# Interface edits in a minibinder against an Eggerthellaceae histidine kinase

The target is a histidine kinase from Eggerthellaceae, possibly a single domain of the protein. The site is mostly helical and mixes hydrophobic side chains with charged and polar ones.

Target sequence: MTNDQMAYLQRYGIDYAEAMDRFGGNEDLFVRLATKYLNDPHFHALEAAMAEGDAAAGEREAHSLKGVAGNLSFTQLYDLATRITDALRSDDLAGAQALMPELKQSHEAVVEALGGLA

Starting design, a 67-residue minibinder that meets the site with two helices: MTEEEKIKAAKEELIEMLKFDTDYFLFFIDEIEKNGLLDNEDMLKHVTDNFIENVKDAIEKFKGKIK

In silico complex, binder last:
Amino acid sequence: MTNDQMAYLQRYGIDYAEAMDRFGGNEDLFVRLATKYLNDPHFHALEAAMAEGDAAAGEREAHSLKGVAGNLSFTQLYDLATRITDALRSDDLAGAQALMPELKQSHEAVVEALGGLA
Amino acid sequence: MTEEEKIKAAKEELIEMLKFDTDYFLFFIDEIEKNGLLDNEDMLKHVTDNFIENVKDAIEKFKGKIK
């Protein structure tokens, strides 16, 4: 991975230094597991649930997204998914919906960054 | 929604969340093994801690739903 690619990942919420610490320097394994996110359904399912006002489905999808982001060091996505989960647990659907533009931006940044690594 | 329907829905939700957590954890453990990283304490700690945290979160959500 080039220094430009690492800086790009960091700018868009992927903590590459943390990922390499976790992966024992195995960059190929990290890239392979991270690129599976390109086919992960949880963001789009969460987006649909929030558009419909379906708090229960939204909380399930945010939970799953949080777990994926946590293992892959997508730190911005993880923070936002956690905040959405917390809002929905507190019966604050409007608060969760208000976070969706930031989550969408973070998701798209991760997808773009990972697509550049292929 | 009746109390019985609420509890049934909460149980089904818990089952679905735990299935994901478990499947994802086991997938990651399998990948760690295939790449010779089972003796990497930092890697195992991160993956295990993330799994434990997610399971606890799912259980706390369930407990809140059946109050």
């Amino acid at each position: 991975m080039t220094n430009d690619q690492m800086a790009y990942l960091q700018r868009y919420g992927i903590d590459y230094a943390e990922a390499m610490d976790r992966f024992g320097g195995n960059e190929d394994l990290f890239v392979r597991l991270a690129t599976k996110y390109l086919n992960d359904p949880h963001f789009h399912a969460l987006e649909a649930a929030m558009a419909e006002g379906d708090a229960a489905a939204g909380e399930r999808e945010a939970h799953s997204l949080k777990g994926v982001a946590g293992n892959l060091s997508f730190t911005q996505l993880y923070d936002l998914a956690t905040r959405i989960t917390d809002a929905l647990r507190s019966d604050d659907l409007a608060g969760a919906q208000a976070l969706m533009p930031e989550l969408k931006q973070s998701h798209e940044a991760v997808v773009e960054a990972l697509g550049g690594l292929a | 929604m009746t109390e019985e329907e609420k509890i049934k829905a909460a149980k089904e939700e818990l089952i679905e969340m735990l299935k994901f957590d478990t499947d994802y954890f086991l997938f990651f453990i399998d990948e760690i093994e295939k790449n010779g990283l089972l003796d990497n304490e930092d890697m195992l700690k991160h993956v295990t801690d993330n799994f434990i945290e997610n399971v606890k979160d799912a259980i706390e959500k369930f407990k809140g739903k059946i109050k």

All structures and outcomes here are computed predictions, with no experimental measurements behind them. Each trial edits the current lead, the best design so far, and is compared with it.

## The Leu29 patch and the surroundings of His63 on the target

Trial 1 makes Asn35Leu in binder helix 1, where the asparagine rests against target Leu29 and hydrogen-bonds to target Arg32. The edit is predicted to weaken binding. The variant cannot be placed reliably on the target, so its contacts offer no explanation, and the starting design remains the current lead.

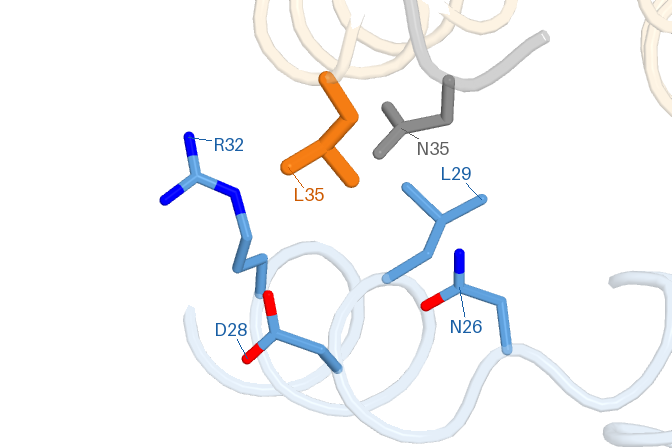
Asn35Leu, with the old side chain in gray, the new one in orange, and target Asn26, Asp28, Leu29 and Arg32 in blue. These views use one predicted model apiece and draw its polar contacts as dashes; the text counts only contacts that most of the models share.

Trial 2, Lys61Ile, replaces a helix 2 lysine that lies against target Glu59 and forms a salt bridge with it. This is predicted to strengthen binding and is carried forward. Isoleucine contacts target Glu59 and His63, while binder Met43 loses target Arg22 and binder Asn50 loses target Gly67 and Gly70. Compact nonpolar packing may be worth more here than a flexible ion pair.

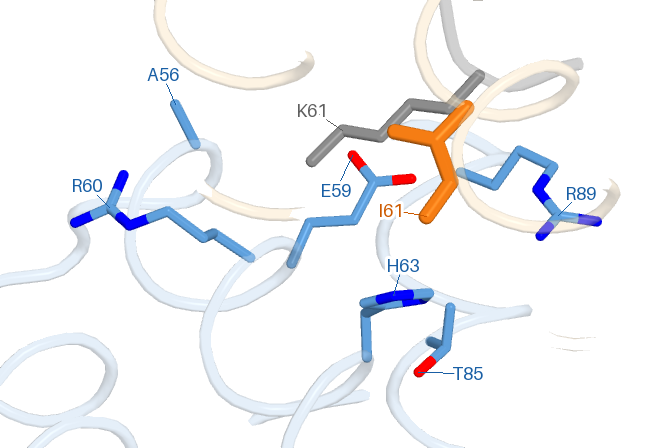
Lys61Ile near target Glu59, Arg60, His63 and Arg89.

In trial 3, Asp21Leu changes a helix 1 aspartate that touches and hydrogen-bonds to target His63. Binding is predicted to weaken greatly, and the edit is dropped. Leucine only grazes the histidine, so it probably gives up a polar interaction without supplying useful packing in return.

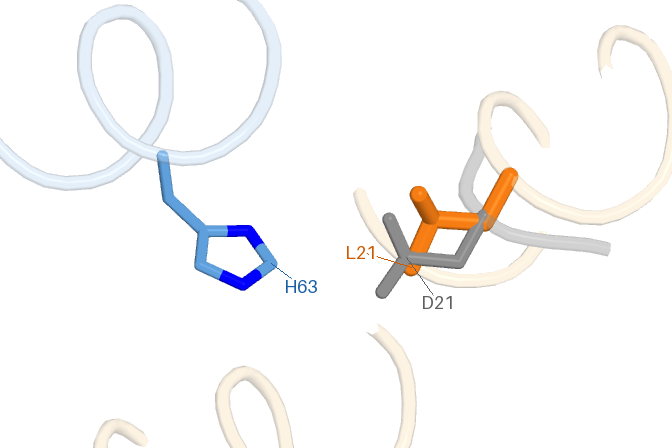
Asp21Leu beside target His63.

Trial 4 applies Asn35Leu to the design carrying Ile61, in which the asparagine hydrogen-bonds to target Arg32. This time the edit is predicted to stabilize the complex, and it joins the current lead. Leucine settles against target Leu29, a plausible hydrophobic match, and binder Asp57 gains contact with target His63. Given trial 1, the benefit seems to depend on the rest of the binder.

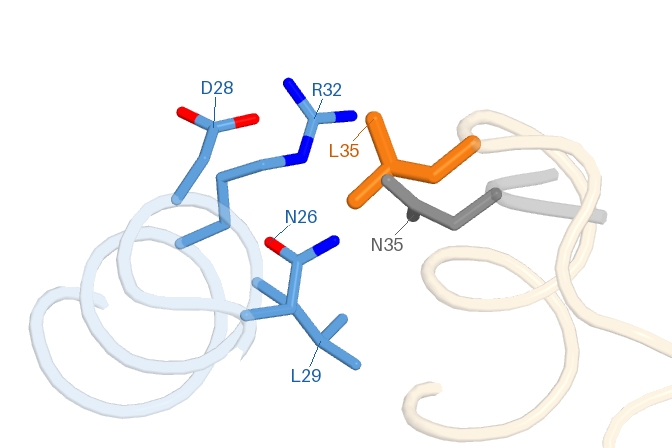
Asn35Leu among target Asn26, Asp28, Leu29 and Arg32.

Trial 5 introduces Ala58Gln in helix 2, where alanine makes only faint contact with target His63. The change is predicted to be strongly deleterious and is not kept. Glutamine hydrogen-bonds to target Glu61, the binder shifts, and binder Glu13 and Glu16 lose their salt bridges to target Arg60. The larger polar side chain probably does not fit the original arrangement.

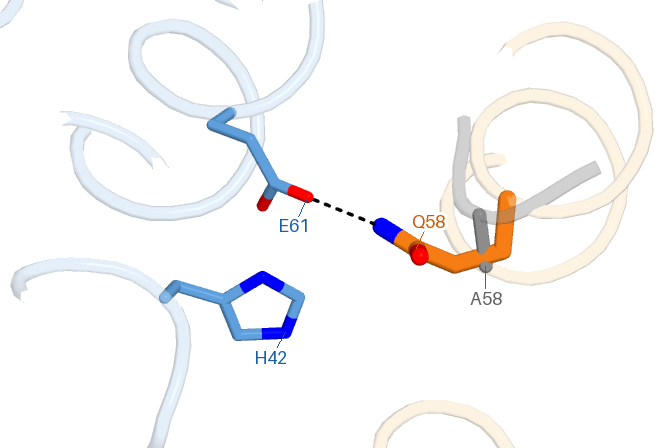
Ala58Gln near target His42 and Glu61, with the old binder laid onto the new pose.

## The hydrophobic center and its flanks

Trial 6, Phe20Ile, alters a helix 1 ring that lies against target His42, Ser64 and Val68. It is predicted to destabilize the complex, so phenylalanine stays. Isoleucine keeps target His42 and Ser64 but no longer reaches Val68. Binder Tyr24 also loses target Asn71, and binder Phe28 loses target Phe23, suggesting that the ring helps seat this aromatic face.

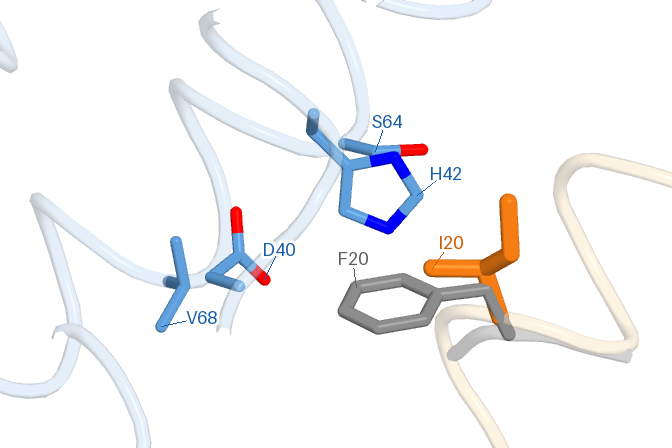
Phe20Ile with target Asp40, His42, Ser64 and Val68.

Trial 7 combines Met43Ile and Lys65Arg in helix 2. The methionine touches target Phe23 and Leu29, and the lysine forms a salt bridge with target Glu59. Together the edits are predicted to be beneficial, and both are retained. Isoleucine preserves the packing and adds target Gly24. Arginine keeps the salt bridge, rests on target Ala56 and hydrogen-bonds to its backbone. Either could supply the gain, since neither is tested alone.

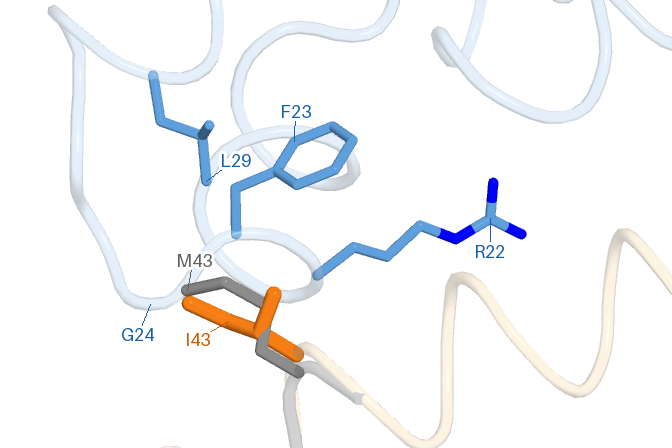
Met43Ile with target Arg22, Phe23, Gly24 and Leu29.

In trial 8, Ile61Pro replaces the binder isoleucine lying against target Glu59 and His63. The complex is predicted to be greatly destabilized, and isoleucine stays. Proline touches target Arg89 instead, and binder Arg65 loses its hold on target Ala56. Lacking a backbone amide hydrogen, proline probably distorts this stretch of helix 2.

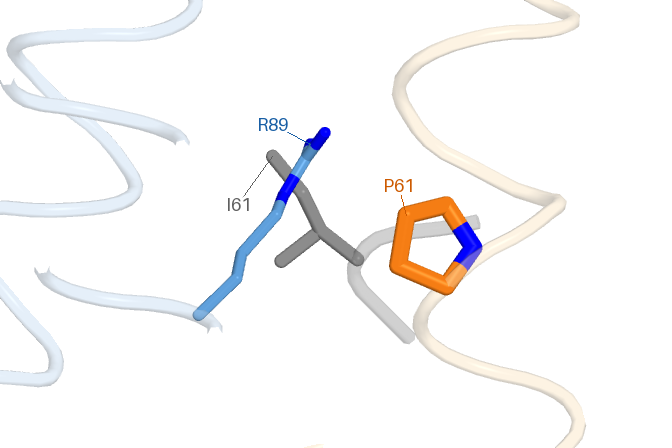
Ile61Pro near target Arg89, with the old binder superimposed on the new pose.

## The binder loop and the outer parts of helix 1

Trial 9 makes Leu37Lys in the loop between the binder helices, where leucine leans on target Asn26. The edit is predicted to weaken binding and is discarded. Lysine hardly reaches that asparagine, perhaps because its flexible, charged side chain prefers solvent.

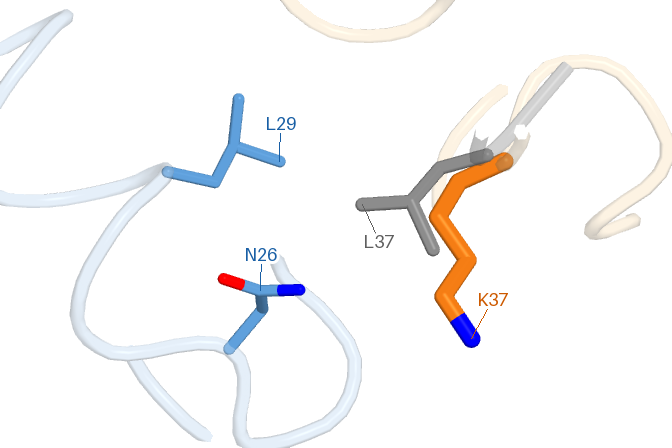
Leu37Lys beside target Asn26 and Leu29.

Trial 10, Lys34Ala, shortens a helix 1 side chain that only brushes target Arg32. It is predicted to be neutral, and the current lead is unchanged. Alanine makes similarly marginal contact, which suggests that this position contributes little to the interface.

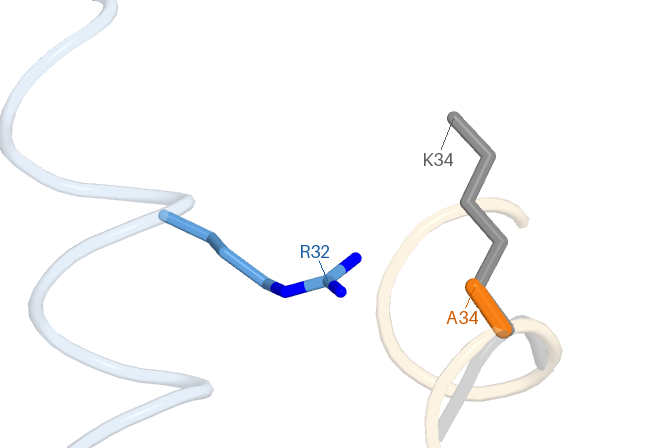
Lys34Ala beside target Arg32.

Trial 11 makes Glu13Asp in helix 1, where glutamate lies along target Arg60 and forms a salt bridge with it. Binding is predicted to strengthen, and the edit is carried forward. Aspartate keeps these interactions, and binder Glu16 regains packing against the same arginine, which it lost in trial 7. The shorter acid may let the arginine sit better against both binder residues.

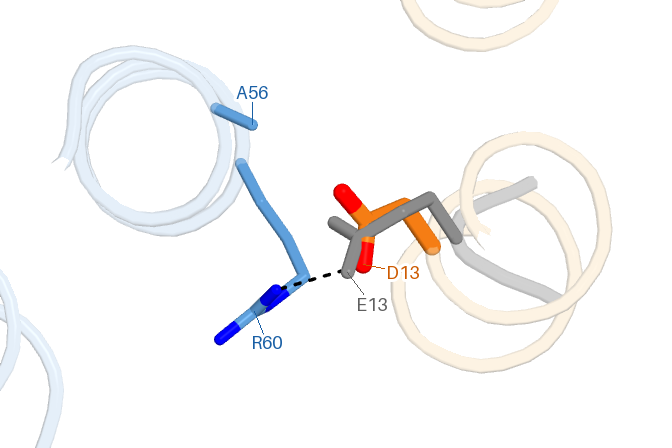
Glu13Asp with target Ala56 and Arg60.

Trial 12 pairs Leu35Phe with Leu37Glu. In the current lead, binder Leu35 touches target Asp28, Leu29 and Arg32, and binder Leu37 touches target Asn26. The pair is predicted to leave binding about the same and is not adopted. Phenylalanine covers the same patch and glutamate hydrogen-bonds to target Asn26, while binder Ile43 loses target Leu29. Both edits may be tolerated, or their effects may cancel.

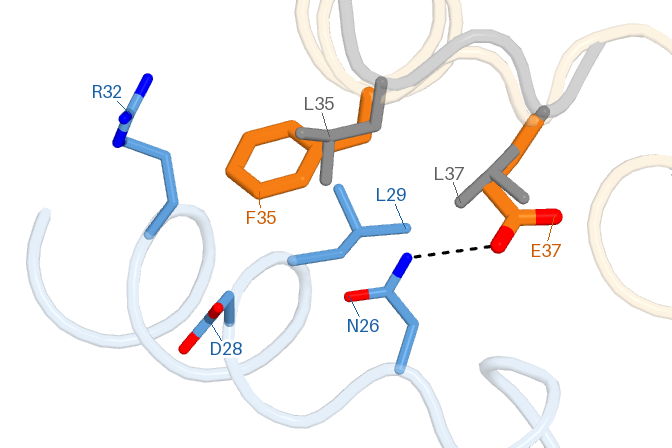
Leu35Phe and Leu37Glu with target Asn26, Asp28, Leu29 and Arg32.

## Around target His63, Arg60 and Arg22

In trial 13, Ala58Ser adds a hydroxyl to the binder alanine that skims target His63. This is predicted to be deleterious, so alanine remains. Serine hydrogen-bonds to the histidine, but binder Asp21 loses its own bond to it, and binder His46 loses its bond to the backbone of target Asn71. As with glutamine, a new polar contact here seems to come at the expense of existing ones.

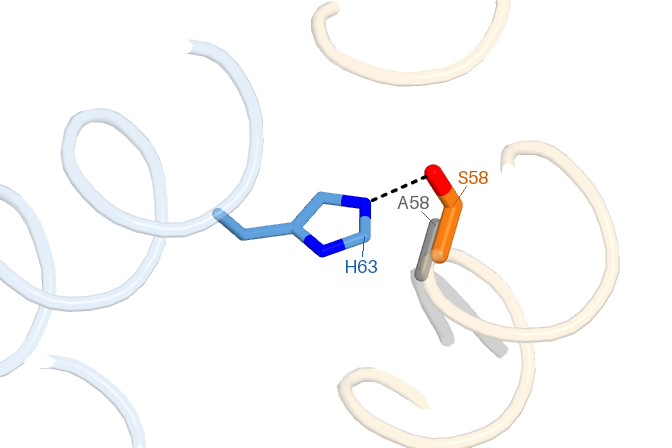
Ala58Ser beside target His63.

Trial 14, Met17Trp, replaces a helix 1 methionine that rests against target Arg60 and His63. It is predicted to weaken binding sharply and is dropped. Tryptophan keeps both neighbors and hydrogen-bonds to the backbone of target Arg60, but binder Glu16 loses its packing and salt bridge with that arginine. The rigid indole probably crowds a space that flexible methionine can adapt to.

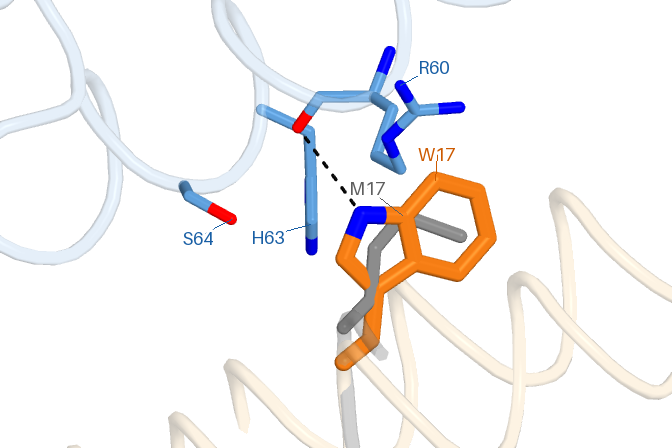
Met17Trp with target Arg60, His63 and Ser64.

Trial 15 reverses a charge in helix 2 with Asp42Lys, at an aspartate in slight contact with target Arg22. The effect is predicted to be neutral, and the current lead stands. Lysine forms a salt bridge with the target's Asp21, while binder Ile43 loses target Gly24 and binder Asn50 loses its hydrogen bond to target Asn71. The new ion pair may be worth little, or these losses may offset it.

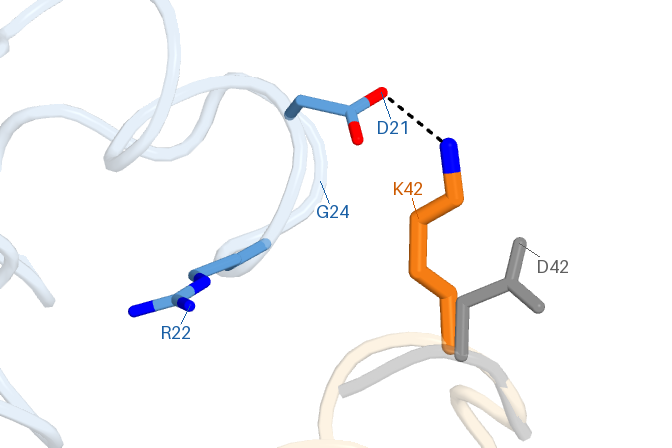
Asp42Lys with target Asp21, Arg22 and Gly24.

Trial 16 makes Asp21Phe on the binder, replacing the aspartate that hydrogen-bonds to target His63. Predicted binding is essentially unchanged, and aspartate is retained. The ring lies across target His63, Ser64 and Gly67. This packing probably compensates for the missing hydrogen bond in a way that leucine, with its scant contact, cannot.

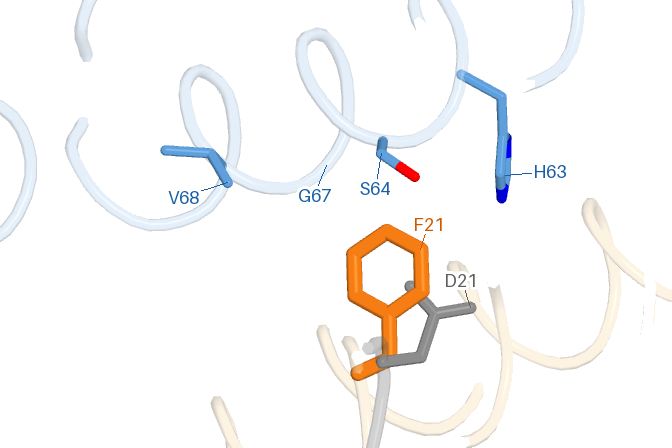
Asp21Phe with target His63, Ser64, Gly67 and Val68.

In trial 17, Asp13Trp replaces the binder aspartate that touches target Arg60 and pairs with its charge. The edit is predicted to destabilize the complex severely and is not kept. Tryptophan lies against target Ala56 and Arg60 but cannot form the salt bridge that either acid makes. Charge pairing appears to matter more here than added surface.

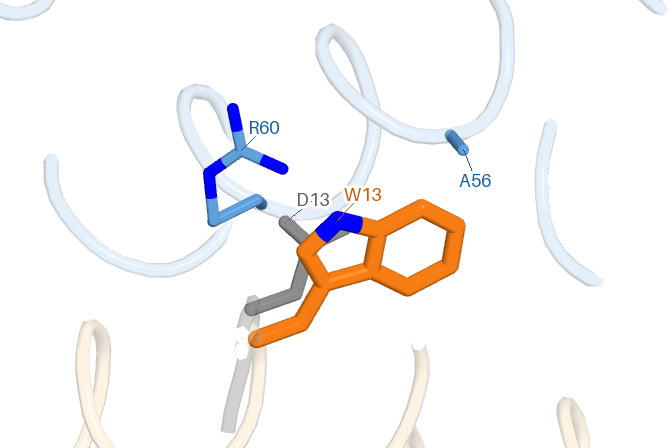
Asp13Trp with target Ala56 and Arg60.

## The whole interface

The best design overall is the one from trial 11. It carries Glu13Asp, Asn35Leu, Met43Ile, Lys61Ile and Lys65Arg. It is predicted to bind far better than the start, and its interface is modelled with confidence.

Final sequence: MTEEEKIKAAKEDLIEMLKFDTDYFLFFIDEIEKLGLLDNEDILKHVTDNFIENVKDAIEIFKGRIK

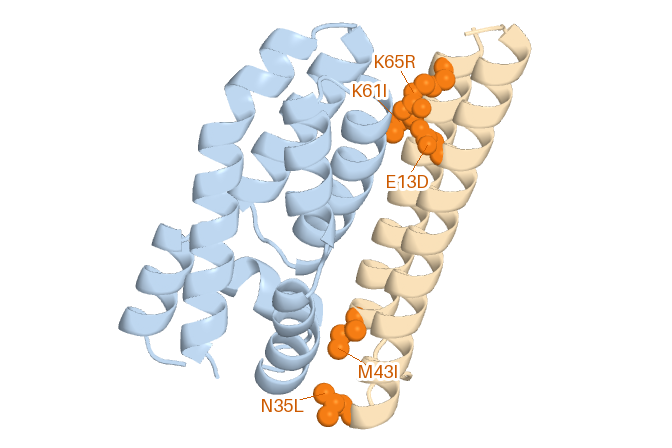
The final complex, with the target in pale blue, the binder in pale orange and the side chains that differ from the start as orange spheres.

The predictions favor an aromatic face on binder helix 1. Phe20 covers target His42, Ser64 and Val68 and is preferred over isoleucine. Binder Tyr24, Phe27 and Phe28 continue this face toward target Leu33, Phe23 and Leu72, while binder His46 and Asn50 hydrogen-bond to target Asn71, though none of these is tested by an edit.

Around target Arg60, the predictions favor an acid at binder position 13, preferably aspartate, alongside Glu16 and a flexible Met17. Binder position 21 does best when it engages target His63, through either an aspartate hydrogen bond or phenylalanine packing. Isoleucine is favored at binder position 61 and, with that in place, leucine at 35, while leucine is preferred to lysine at 37. Binder Ile43 and Arg65 are supported only as a pair, and positions 34 and 42 tolerate the edits tried.

On the binder, the predictions argue against tryptophan at 13 or 17, leucine at 21, polar replacements for Ala58 and proline at 61. They also disfavor gaining a hydrogen bond at the cost of established interactions with target Arg60 or His63.